# Side-chain changes in a minibinder against Protease 4

The target is Protease 4: MFFSINHSYLVQKLPELLLAFRKGGFESSHWYEEVYQWDFQERNASLQYGRKFFPVIVDLKSPIVKYTSYGYIGTQYISSLLKSLDSHPSVTAIVLDIDSGGGMVSGTQELAHTIRSMQKPTIAYTGGYMCSAAYWIGSACDKVIAAPFAECIGSIGTMLSAQDFAPLLEKYGAKIYELYAPESIDKNKAWRALKTGDDKAVLQNLSDFNARFLSDVKAFRPEVNEVVFKGDVYMPDKAQEIGLIDDIMTLDEIIHQLIN

The starting minibinder: DDDDDYEGSELLAKIEIPLDNVAIEVLIREVKEDAPFIVIRLYPAEPGPNGVVEINIDKKGNRKPKRKKVDFSLEEVISAVLDGKPGELEKN

The predicted pose of the binder on its target:
Amino acid sequence: MFFSINHSYLVQKLPELLLAFRKGGFESSHWYEEVYQWDFQERNASLQYGRKFFPVIVDLKSPIVKYTSYGYIGTQYISSLLKSLDSHPSVTAIVLDIDSGGGMVSGTQELAHTIRSMQKPTIAYTGGYMCSAAYWIGSACDKVIAAPFAECIGSIGTMLSAQDFAPLLEKYGAKIYELYAPESIDKNKAWRALKTGDDKAVLQNLSDFNARFLSDVKAFRPEVNEVVFKGDVYMPDKAQEIGLIDDIMTLDEIIHQLIN
Amino acid sequence: DDDDDYEGSELLAKIEIPLDNVAIEVLIREVKEDAPFIVIRLYPAEPGPNGVVEINIDKKGNRKPKRKKVDFSLEEVISAVLDGKPGELEKN
Repeated sequence: MFFSINHSYLVQKLPELLLAFRKGGFESSHWYEEVYQWDFQERNASLQYGRKFFPVIVDLKSPIVKYTSYGYIGTQYISSLLKSLDSHPSVTAIVLDIDSGGGMVSGTQELAHTIRSMQKPTIAYTGGYMCSAAYWIGSACDKVIAAPFAECIGSIGTMLSAQDFAPLLEKYGAKIYELYAPESIDKNKAWRALKTGDDKAVLQNLSDFNARFLSDVKAFRPEVNEVVFKGDVYMPDKAQEIGLIDDIMTLDEIIHQLIN
Repeated sequence: DDDDDYEGSELLAKIEIPLDNVAIEVLIREVKEDAPFIVIRLYPAEPGPNGVVEINIDKKGNRKPKRKKVDFSLEEVISAVLDGKPGELEKN
């Protein structure tokens, strides 16, 4: 599985990601108690505001995954939400409040292109992390803004993390059969080569996915400094200087600008 | 609390709506009178047929809400909330 994720963020989130892959998420009862909550505030107050025009802020504050079934909200569902907001007459602008070090490559490009095709003004904002797959998504907005206290912007790159436990199991007497139909000579060819120490096919696959990422960012932000494509991270002042972000503002400042 | 993220505003309403395998949290906030903005948060939720969700699970012992069957599309939910009519979702 290919990832566009910042390494420090991956290390921080690894326990949650491992749990999400085991059962498609956290244990149901724990998540159920914390997530499923009806909070019916005063309906009269919400009715008073239902015919006004307003900006909408959407949180993107988790690892990036394609489908919601893994304990995180998937980019496919976020895409549906954003399309609904884009078509709603009361919505004047959409702010993506991003705090994410990235995630899966799968689904990320599709969400980025959905955002790029939206008609209403879009702003990507971060008060912390906008890295890798999260930057790919954020770069598709009309403007990219970081708070002065944001920590990590960029990390434009693609990685693979893979583990082969077969040698360990064989050392302890396991017999491992990996058989292919005679005509399936190319099935898992890159993985089979990697197990013998030949990483050329895997590295080519990484480069192909990374080229999609780089091509999109260049198209969305044609004035960005080419140095960013080596995968480094930047603080807000430097990120602005090299074209990764457009402005340095707090979220409160952005909201005030949008409602005036 | 999550409300601290928007210190320059007042929380007027908080609405949580279960739909499919997602819990949709909508915050209606106001910077000054007649200057609202909306915050939407999404949480993963256990899937149920047609959006069946349990509310206020057990721990408080006061009142266990009945299971609700929600049969709306995402677009219908968003429209009802943004039009200021979230109670229409509750009545179905």

Every structure and binding effect described here is a computed prediction, and none has been measured.

## Step 1: Glu16 to Ile

According to the structural model, changing the binder's Glu16 to Ile increases binding to the target. In the first strand, Glu16 only brushes target Val35, Gln37, Trp38 and Asp39. Ile16 lies just as lightly against target Glu34, Val35 and Tyr36, while the binder shifts and its Pro36 leaves target Lys52. Removing a negative charge beside an acidic stretch may be what helps. This design becomes the baseline.

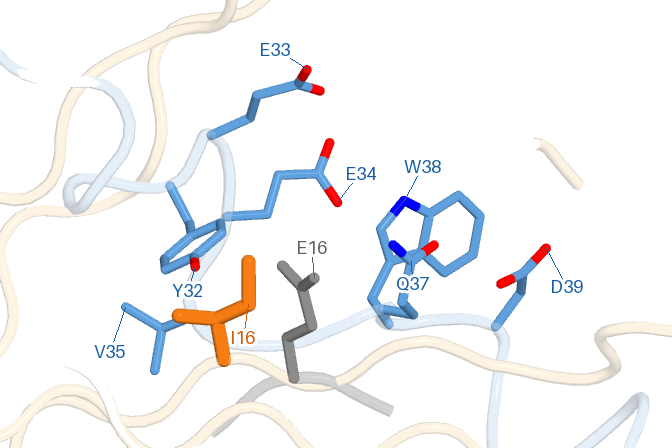
Binder Glu16 (gray) to Ile (orange), with target residues in blue, including Glu34, Val35, Trp38 and Asp39. In every panel, a dashed line is a polar contact in that particular model; the description keeps to bonds found in a majority of the models.

## Step 2: Pro36 to Phe and Lys68 to Arg

Once Pro36 to Phe and Lys68 to Arg are introduced, the design is predicted to become a much weaker binder. In the baseline, Pro36 in the third strand rests against target Leu47 and Phe54, while Lys68 sits in a loop with no lasting contact. The variant cannot be placed reliably on the target, and this step cannot separate the two changes. Neither is kept.

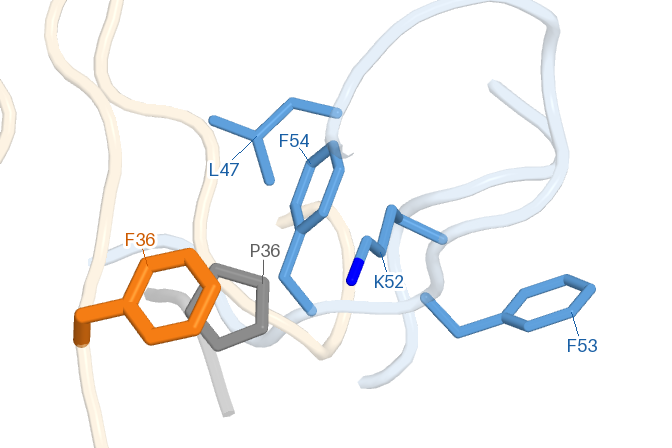
Pro36 to Phe, overlaid on the baseline pose beside target Leu47, Lys52, Phe53 and Phe54.

## Step 3: Ala35 to Val and Lys68 to Arg

Versus the baseline, Ala35 to Val with Lys68 to Arg is expected to bind far worse. Ala35, in the third strand, only grazes target Ile259, and Lys68 has no stable partner. Both changes are chemically mild, yet no dependable bound arrangement emerges. The contacts do not explain the loss, and the baseline stands.

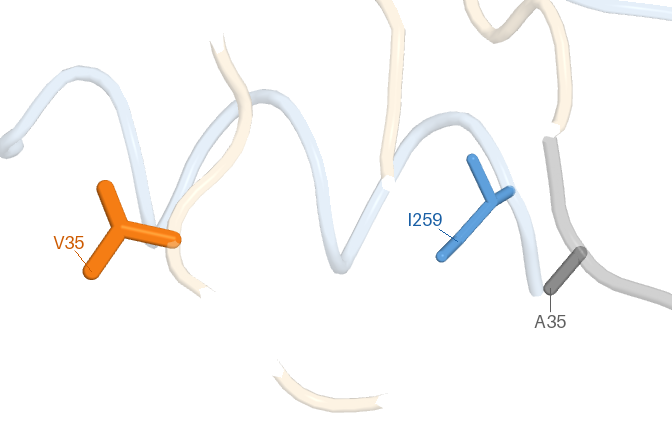
Ala35 to Val near target Ile259, with the variant superimposed on the baseline pose.

## Step 4: Ala35 to Val and Lys64 to Arg

The binder is altered by Ala35 to Val and Lys64 to Arg, and its predicted grip loosens sharply. Valine adds a branched side chain near target Ile259, while arginine preserves the charge of a loop residue with no persistent contact. The variant's placement is too uncertain to reveal a cause, and the pair is dropped.

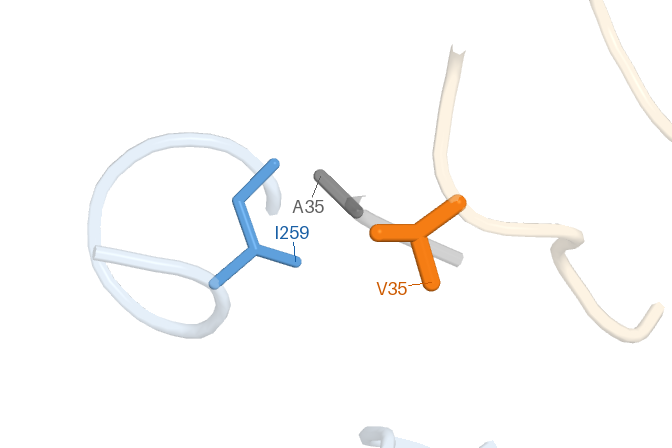
Ala35 to Val, laid onto the baseline pose next to target Ile259.

## Step 5: Ile38 to Gln and Leu74 to Ser

Following Ile38 to Gln and Leu74 to Ser, computed affinity falls far below the baseline. Ile38, in the third strand, packs against target Phe54 and Val56 and pairs its backbone with target Pro55 and Ile57. Leu74, in the first helix, covers target Tyr77, Ser80 and Leu81. The variant has no reliable pose and is discarded. Polar side chains probably suit these largely hydrophobic patches poorly, though either change could dominate.

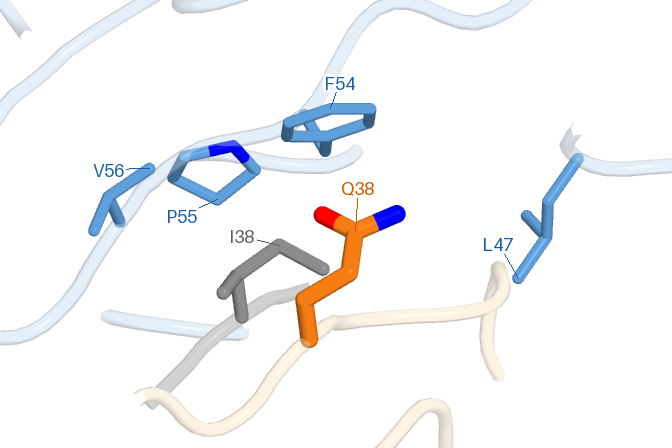
Ile38 to Gln, overlaid on the baseline pose among target Leu47, Phe54, Pro55 and Val56.

## Step 6: Pro36 to Phe

According to the model, Pro36 to Phe alone greatly decreases binding. Proline's fit against target Leu47 and Phe54 gives way to an uncertain placement. Phenylalanine is bulkier and lacks proline's backbone restraint, which this particular sequence may accommodate poorly. The baseline keeps its proline.

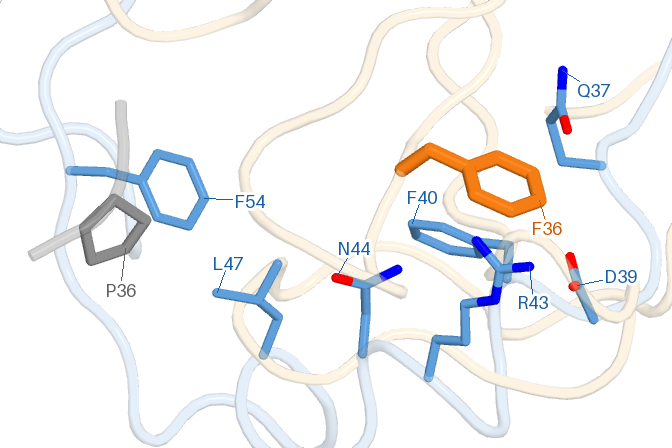
Pro36 to Phe, superimposed on the baseline pose near target Phe40, Arg43, Leu47 and Phe54.

## Step 7: Phe37 to Val and Leu89 to Ile

With Phe37 to Val and Leu89 to Ile introduced, the design becomes a weaker binder in the prediction. Phe37, in the third strand, lies against target Pro55, Ile57 and Ile255, and the shorter valine no longer reaches Ile255. Position 89, in the second helix, has no lasting contact either way.

The binder shifts, bringing its Tyr6, Ile16 and Lys32 against target Asp252, Glu34 and Ile259, respectively. Losing the aromatic ring plausibly outweighs these gains, although that change is not isolated. The baseline stays.

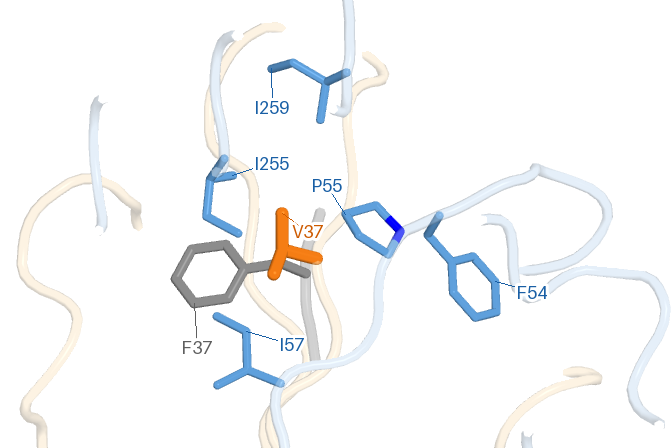
Phe37 to Val, with target Pro55, Ile57, Ile255 and Ile259.

## Step 8: Asp34 to Trp

Compared with the baseline, the Asp34 to Trp variant is predicted to bind far worse. Asp34, a loop residue, forms a salt bridge with target Lys52. Tryptophan removes the charge and adds a large ring, and either effect could explain why no convincing complex results. Aspartate is retained.

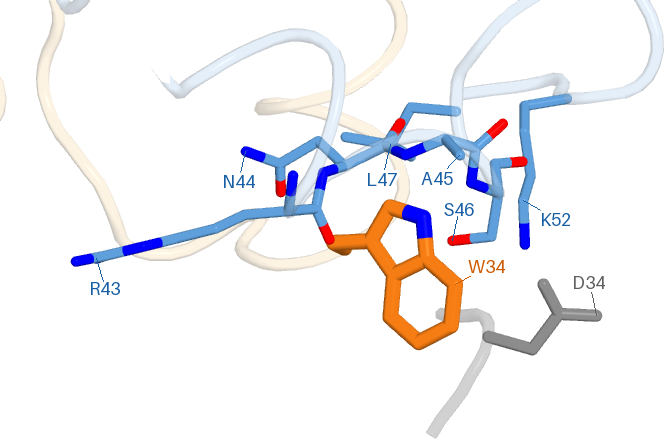
Asp34 to Trp, laid onto the baseline pose near target Arg43, Leu47 and Lys52.

## Step 9: Val22 to Ala and Glu54 to Phe

The binder receives Val22 to Ala and Glu54 to Phe, and its modelled grip is greatly loosened. In the second strand, Val22 touches target Ile73 and Tyr77, whereas alanine reaches only Tyr77. Binder loop position 54, previously unengaged, now packs against target Trp38 and makes a backbone hydrogen bond with target Tyr36.

As the pose moves, binder Ile55 meets target Tyr36 and binder Ile78 leaves target Ser84. The new loop contacts apparently cannot replace the lost packing, and both changes are dropped.

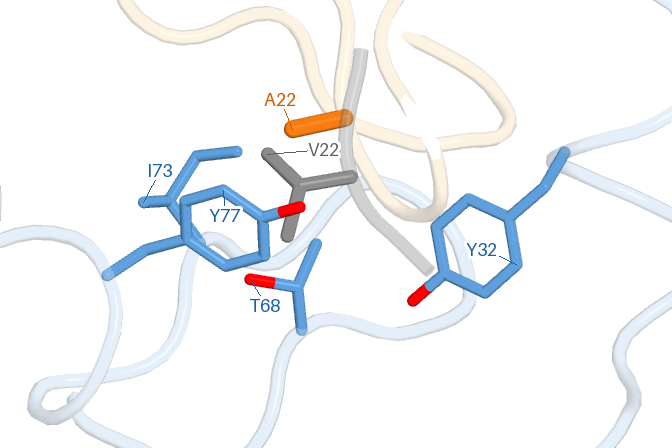
Val22 to Ala, with target Tyr32, Thr68, Ile73 and Tyr77.

## Step 10: Ala35 to Val

Predicted affinity following Ala35 to Val stays about level with the baseline. Valine turns a glancing touch on target Ile259 into real packing, without evident benefit, and is not adopted. By itself, then, this change does not account for the large losses in steps 3 and 4.

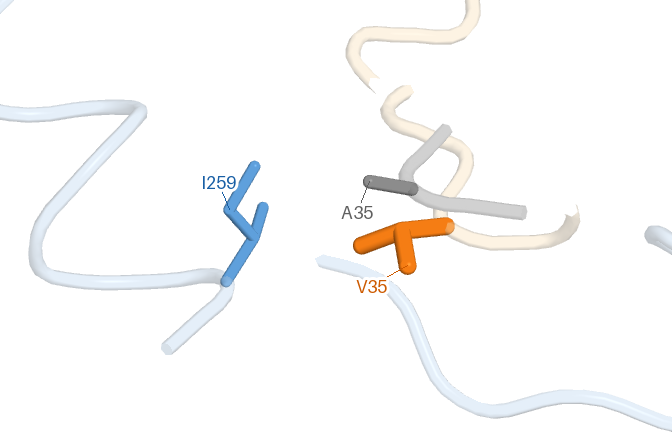
Ala35 to Val beside target Ile259.

## Step 11: Lys68 to Arg

In the structural model, Lys68 to Arg leaves binding essentially unaffected. Neither side chain holds the target, although a shift brings binder Ile28 onto target Tyr49 and binder Pro36 onto target Lys52. The baseline is unchanged. Recall step 3: two changes that are each tolerated can fare very badly together.

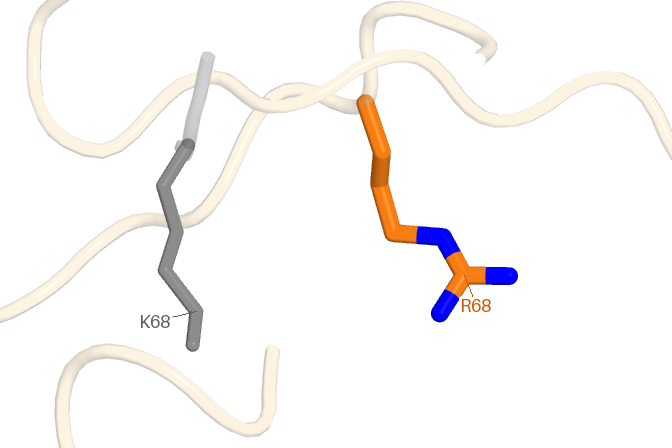
Lys68 to Arg, with the old binder laid onto the new pose and no target residue close enough to draw.

## Step 12: Asp20 to Ile and Leu89 to Glu

Once Asp20 to Ile and Leu89 to Glu are made, the design is expected to be a much weaker binder. Neither the loop aspartate nor the helical leucine steadily touches the target, yet the variant finds no trustworthy pose. Exchanging charged and hydrophobic character might disturb the binder itself, but the contacts offer no explanation. The pair is discarded.

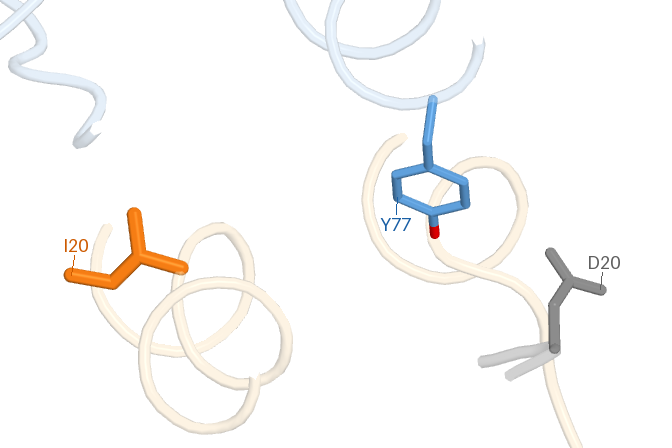
Asp20 to Ile, overlaid on the baseline pose near target Tyr77.

## Step 13: Pro36 to Phe and Gly48 to Gln

Versus the baseline, Pro36 to Phe with Gly48 to Gln is computed to bind better. Position 36 trades target Leu47 and Phe54 for target Gln48, Tyr49 and Lys52, whose aromatic and aliphatic surfaces can support a phenyl ring. The binder's own Gln48, in a loop, skims target Tyr32, where glycine had no lasting contact. In the shifted pose, target Tyr49 also gains packing from binder Ile28 and a hydrogen bond from the backbone of binder Val81.

Phe36 alone fares badly in step 6, so its effect appears to depend on position 48, in a way that so light a touch does not explain. The glutamine is untested alone. Both changes enter the baseline.

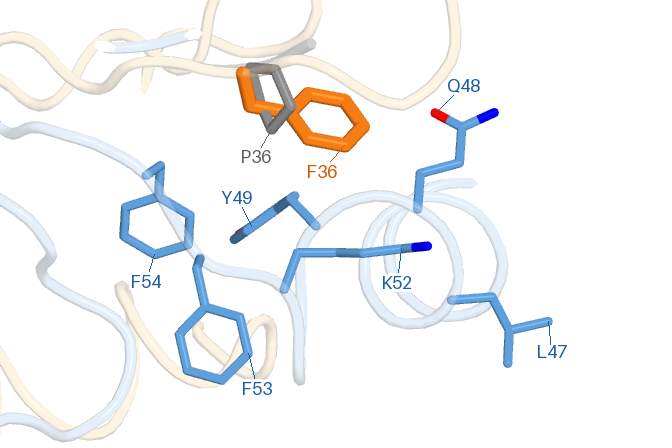
Pro36 to Phe, with target Leu47, Gln48, Tyr49, Lys52 and Phe54.

## Step 14: Lys64 to Arg and Asp83 to Ser

The binder is altered by Lys64 to Arg and Asp83 to Ser, which greatly loosens its predicted grip. Position 64 remains unengaged, and Ser83, in the first helix, preserves the hydrogen bond to target His88. The binder moves, its Asp5 forming a salt bridge with target Lys61 and its Tyr6 engaging target Ile57 and Asp59. These contacts do not explain the loss, though the charge beside His88 may matter. Neither change is kept.

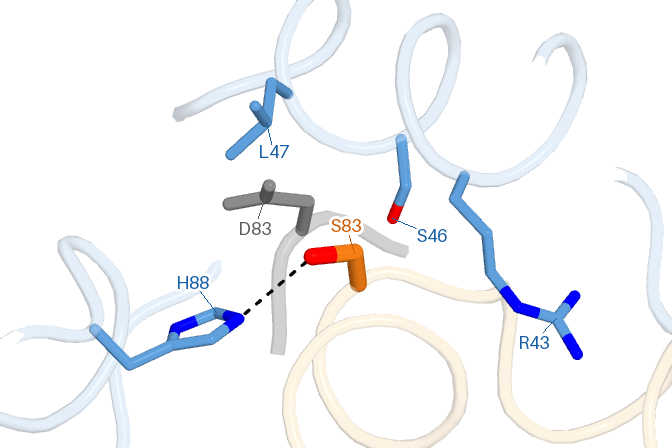
Asp83 to Ser, with target Arg43, Ser46, Leu47 and His88.

## Step 15: Lys64 to Arg

Following Lys64 to Arg alone, computed affinity is roughly maintained. The pose shifts, but this loop position still has no stable partner, and the baseline stands. The loss in step 14 therefore seems to require Asp83 to Ser, either alone or in combination.

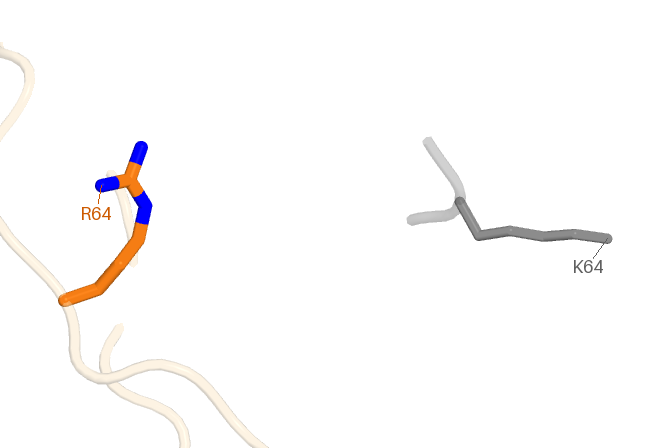
Lys64 to Arg, with the old binder superimposed on the new pose and no target residue near enough to show.

## Step 16: Leu82 to His

According to the model, Leu82 to His strongly decreases binding. Leu82, in the first helix, nestles against target Phe54 and His88. Histidine instead packs against target Phe53 and Ser90 and forms hydrogen bonds with Ser90 and the backbone of target Lys52.

Meanwhile the binder moves: its Ile28 loses target Tyr49, and its Leu74 loses target Tyr77 and Ser80. The new polar bonds seem to come at the cost of more valuable packing, and leucine stays.

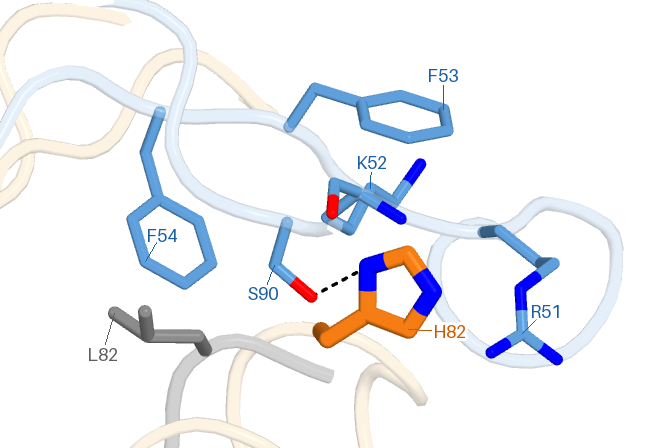
Leu82 to His, with the old binder laid onto the new pose near target Lys52, Phe53, Phe54 and Ser90.

## Step 17: Lys68 to Arg and Glu75 to Lys

Once Lys68 to Arg and Glu75 to Lys are introduced, predicted binding is neither appreciably tighter nor weaker. Position 68 remains unengaged. In the first helix, Lys75 settles against target Ser84, which glutamate only grazed. The charge reversal appears tolerated in this pairing, but neither change is carried forward.

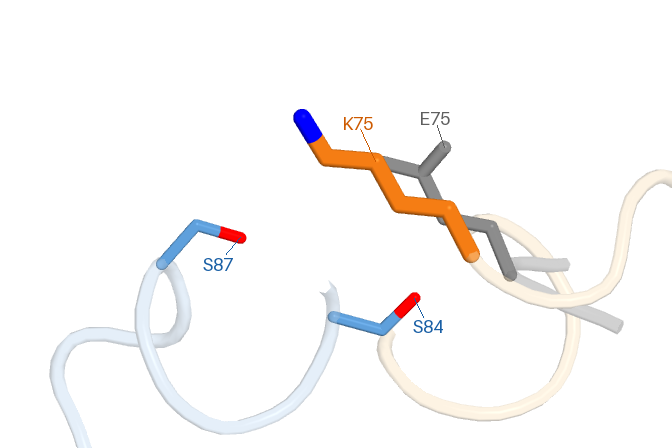
Glu75 to Lys, with target Ser84 and Ser87.

## The resulting design

The best design is: DDDDDYEGSELLAKIIIPLDNVAIEVLIREVKEDAFFIVIRLYPAEPQPNGVVEINIDKKGNRKPKRKKVDFSLEEVISAVLDGKPGELEKN

It carries Glu16 to Ile, Pro36 to Phe and Gly48 to Gln. Its interface is modelled with confidence, and it is predicted to bind better than the starting design.

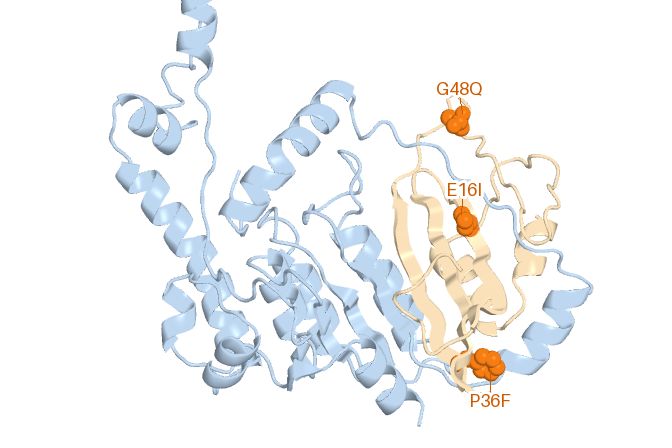
The final complex, with the target in pale blue, the binder in pale orange and side chains that differ from the start as orange spheres.

## What this target wants from a binder

The predictions favor a hydrophobic strand paired with a target strand. Binder Ile38 and Ile40 hydrogen-bond to the backbone of target Pro55, Ile57 and Asp59. Around them, binder Phe37, Val39 and Leu42 supply nonpolar packing, and binder Arg41 forms a salt bridge with target Asp59.

Beside that strand, they favor aliphatic side chains at binder positions 22, 74, 78 and 82, covering target Ile73, Tyr77, Leu81 and Phe54. They also favor isoleucine over glutamate at position 16, Phe36 when accompanied by binder Gln48, and keeping aspartate at 34 and probably at 83.

The predictions disfavor variants that shrink the hydrophobic anchors or make them polar, even when new contacts appear, although most such changes come in pairs. Single Lys to Arg changes in unengaged loops offer no predicted gain, and combinations need their own evaluation, since a change can behave very differently alongside another.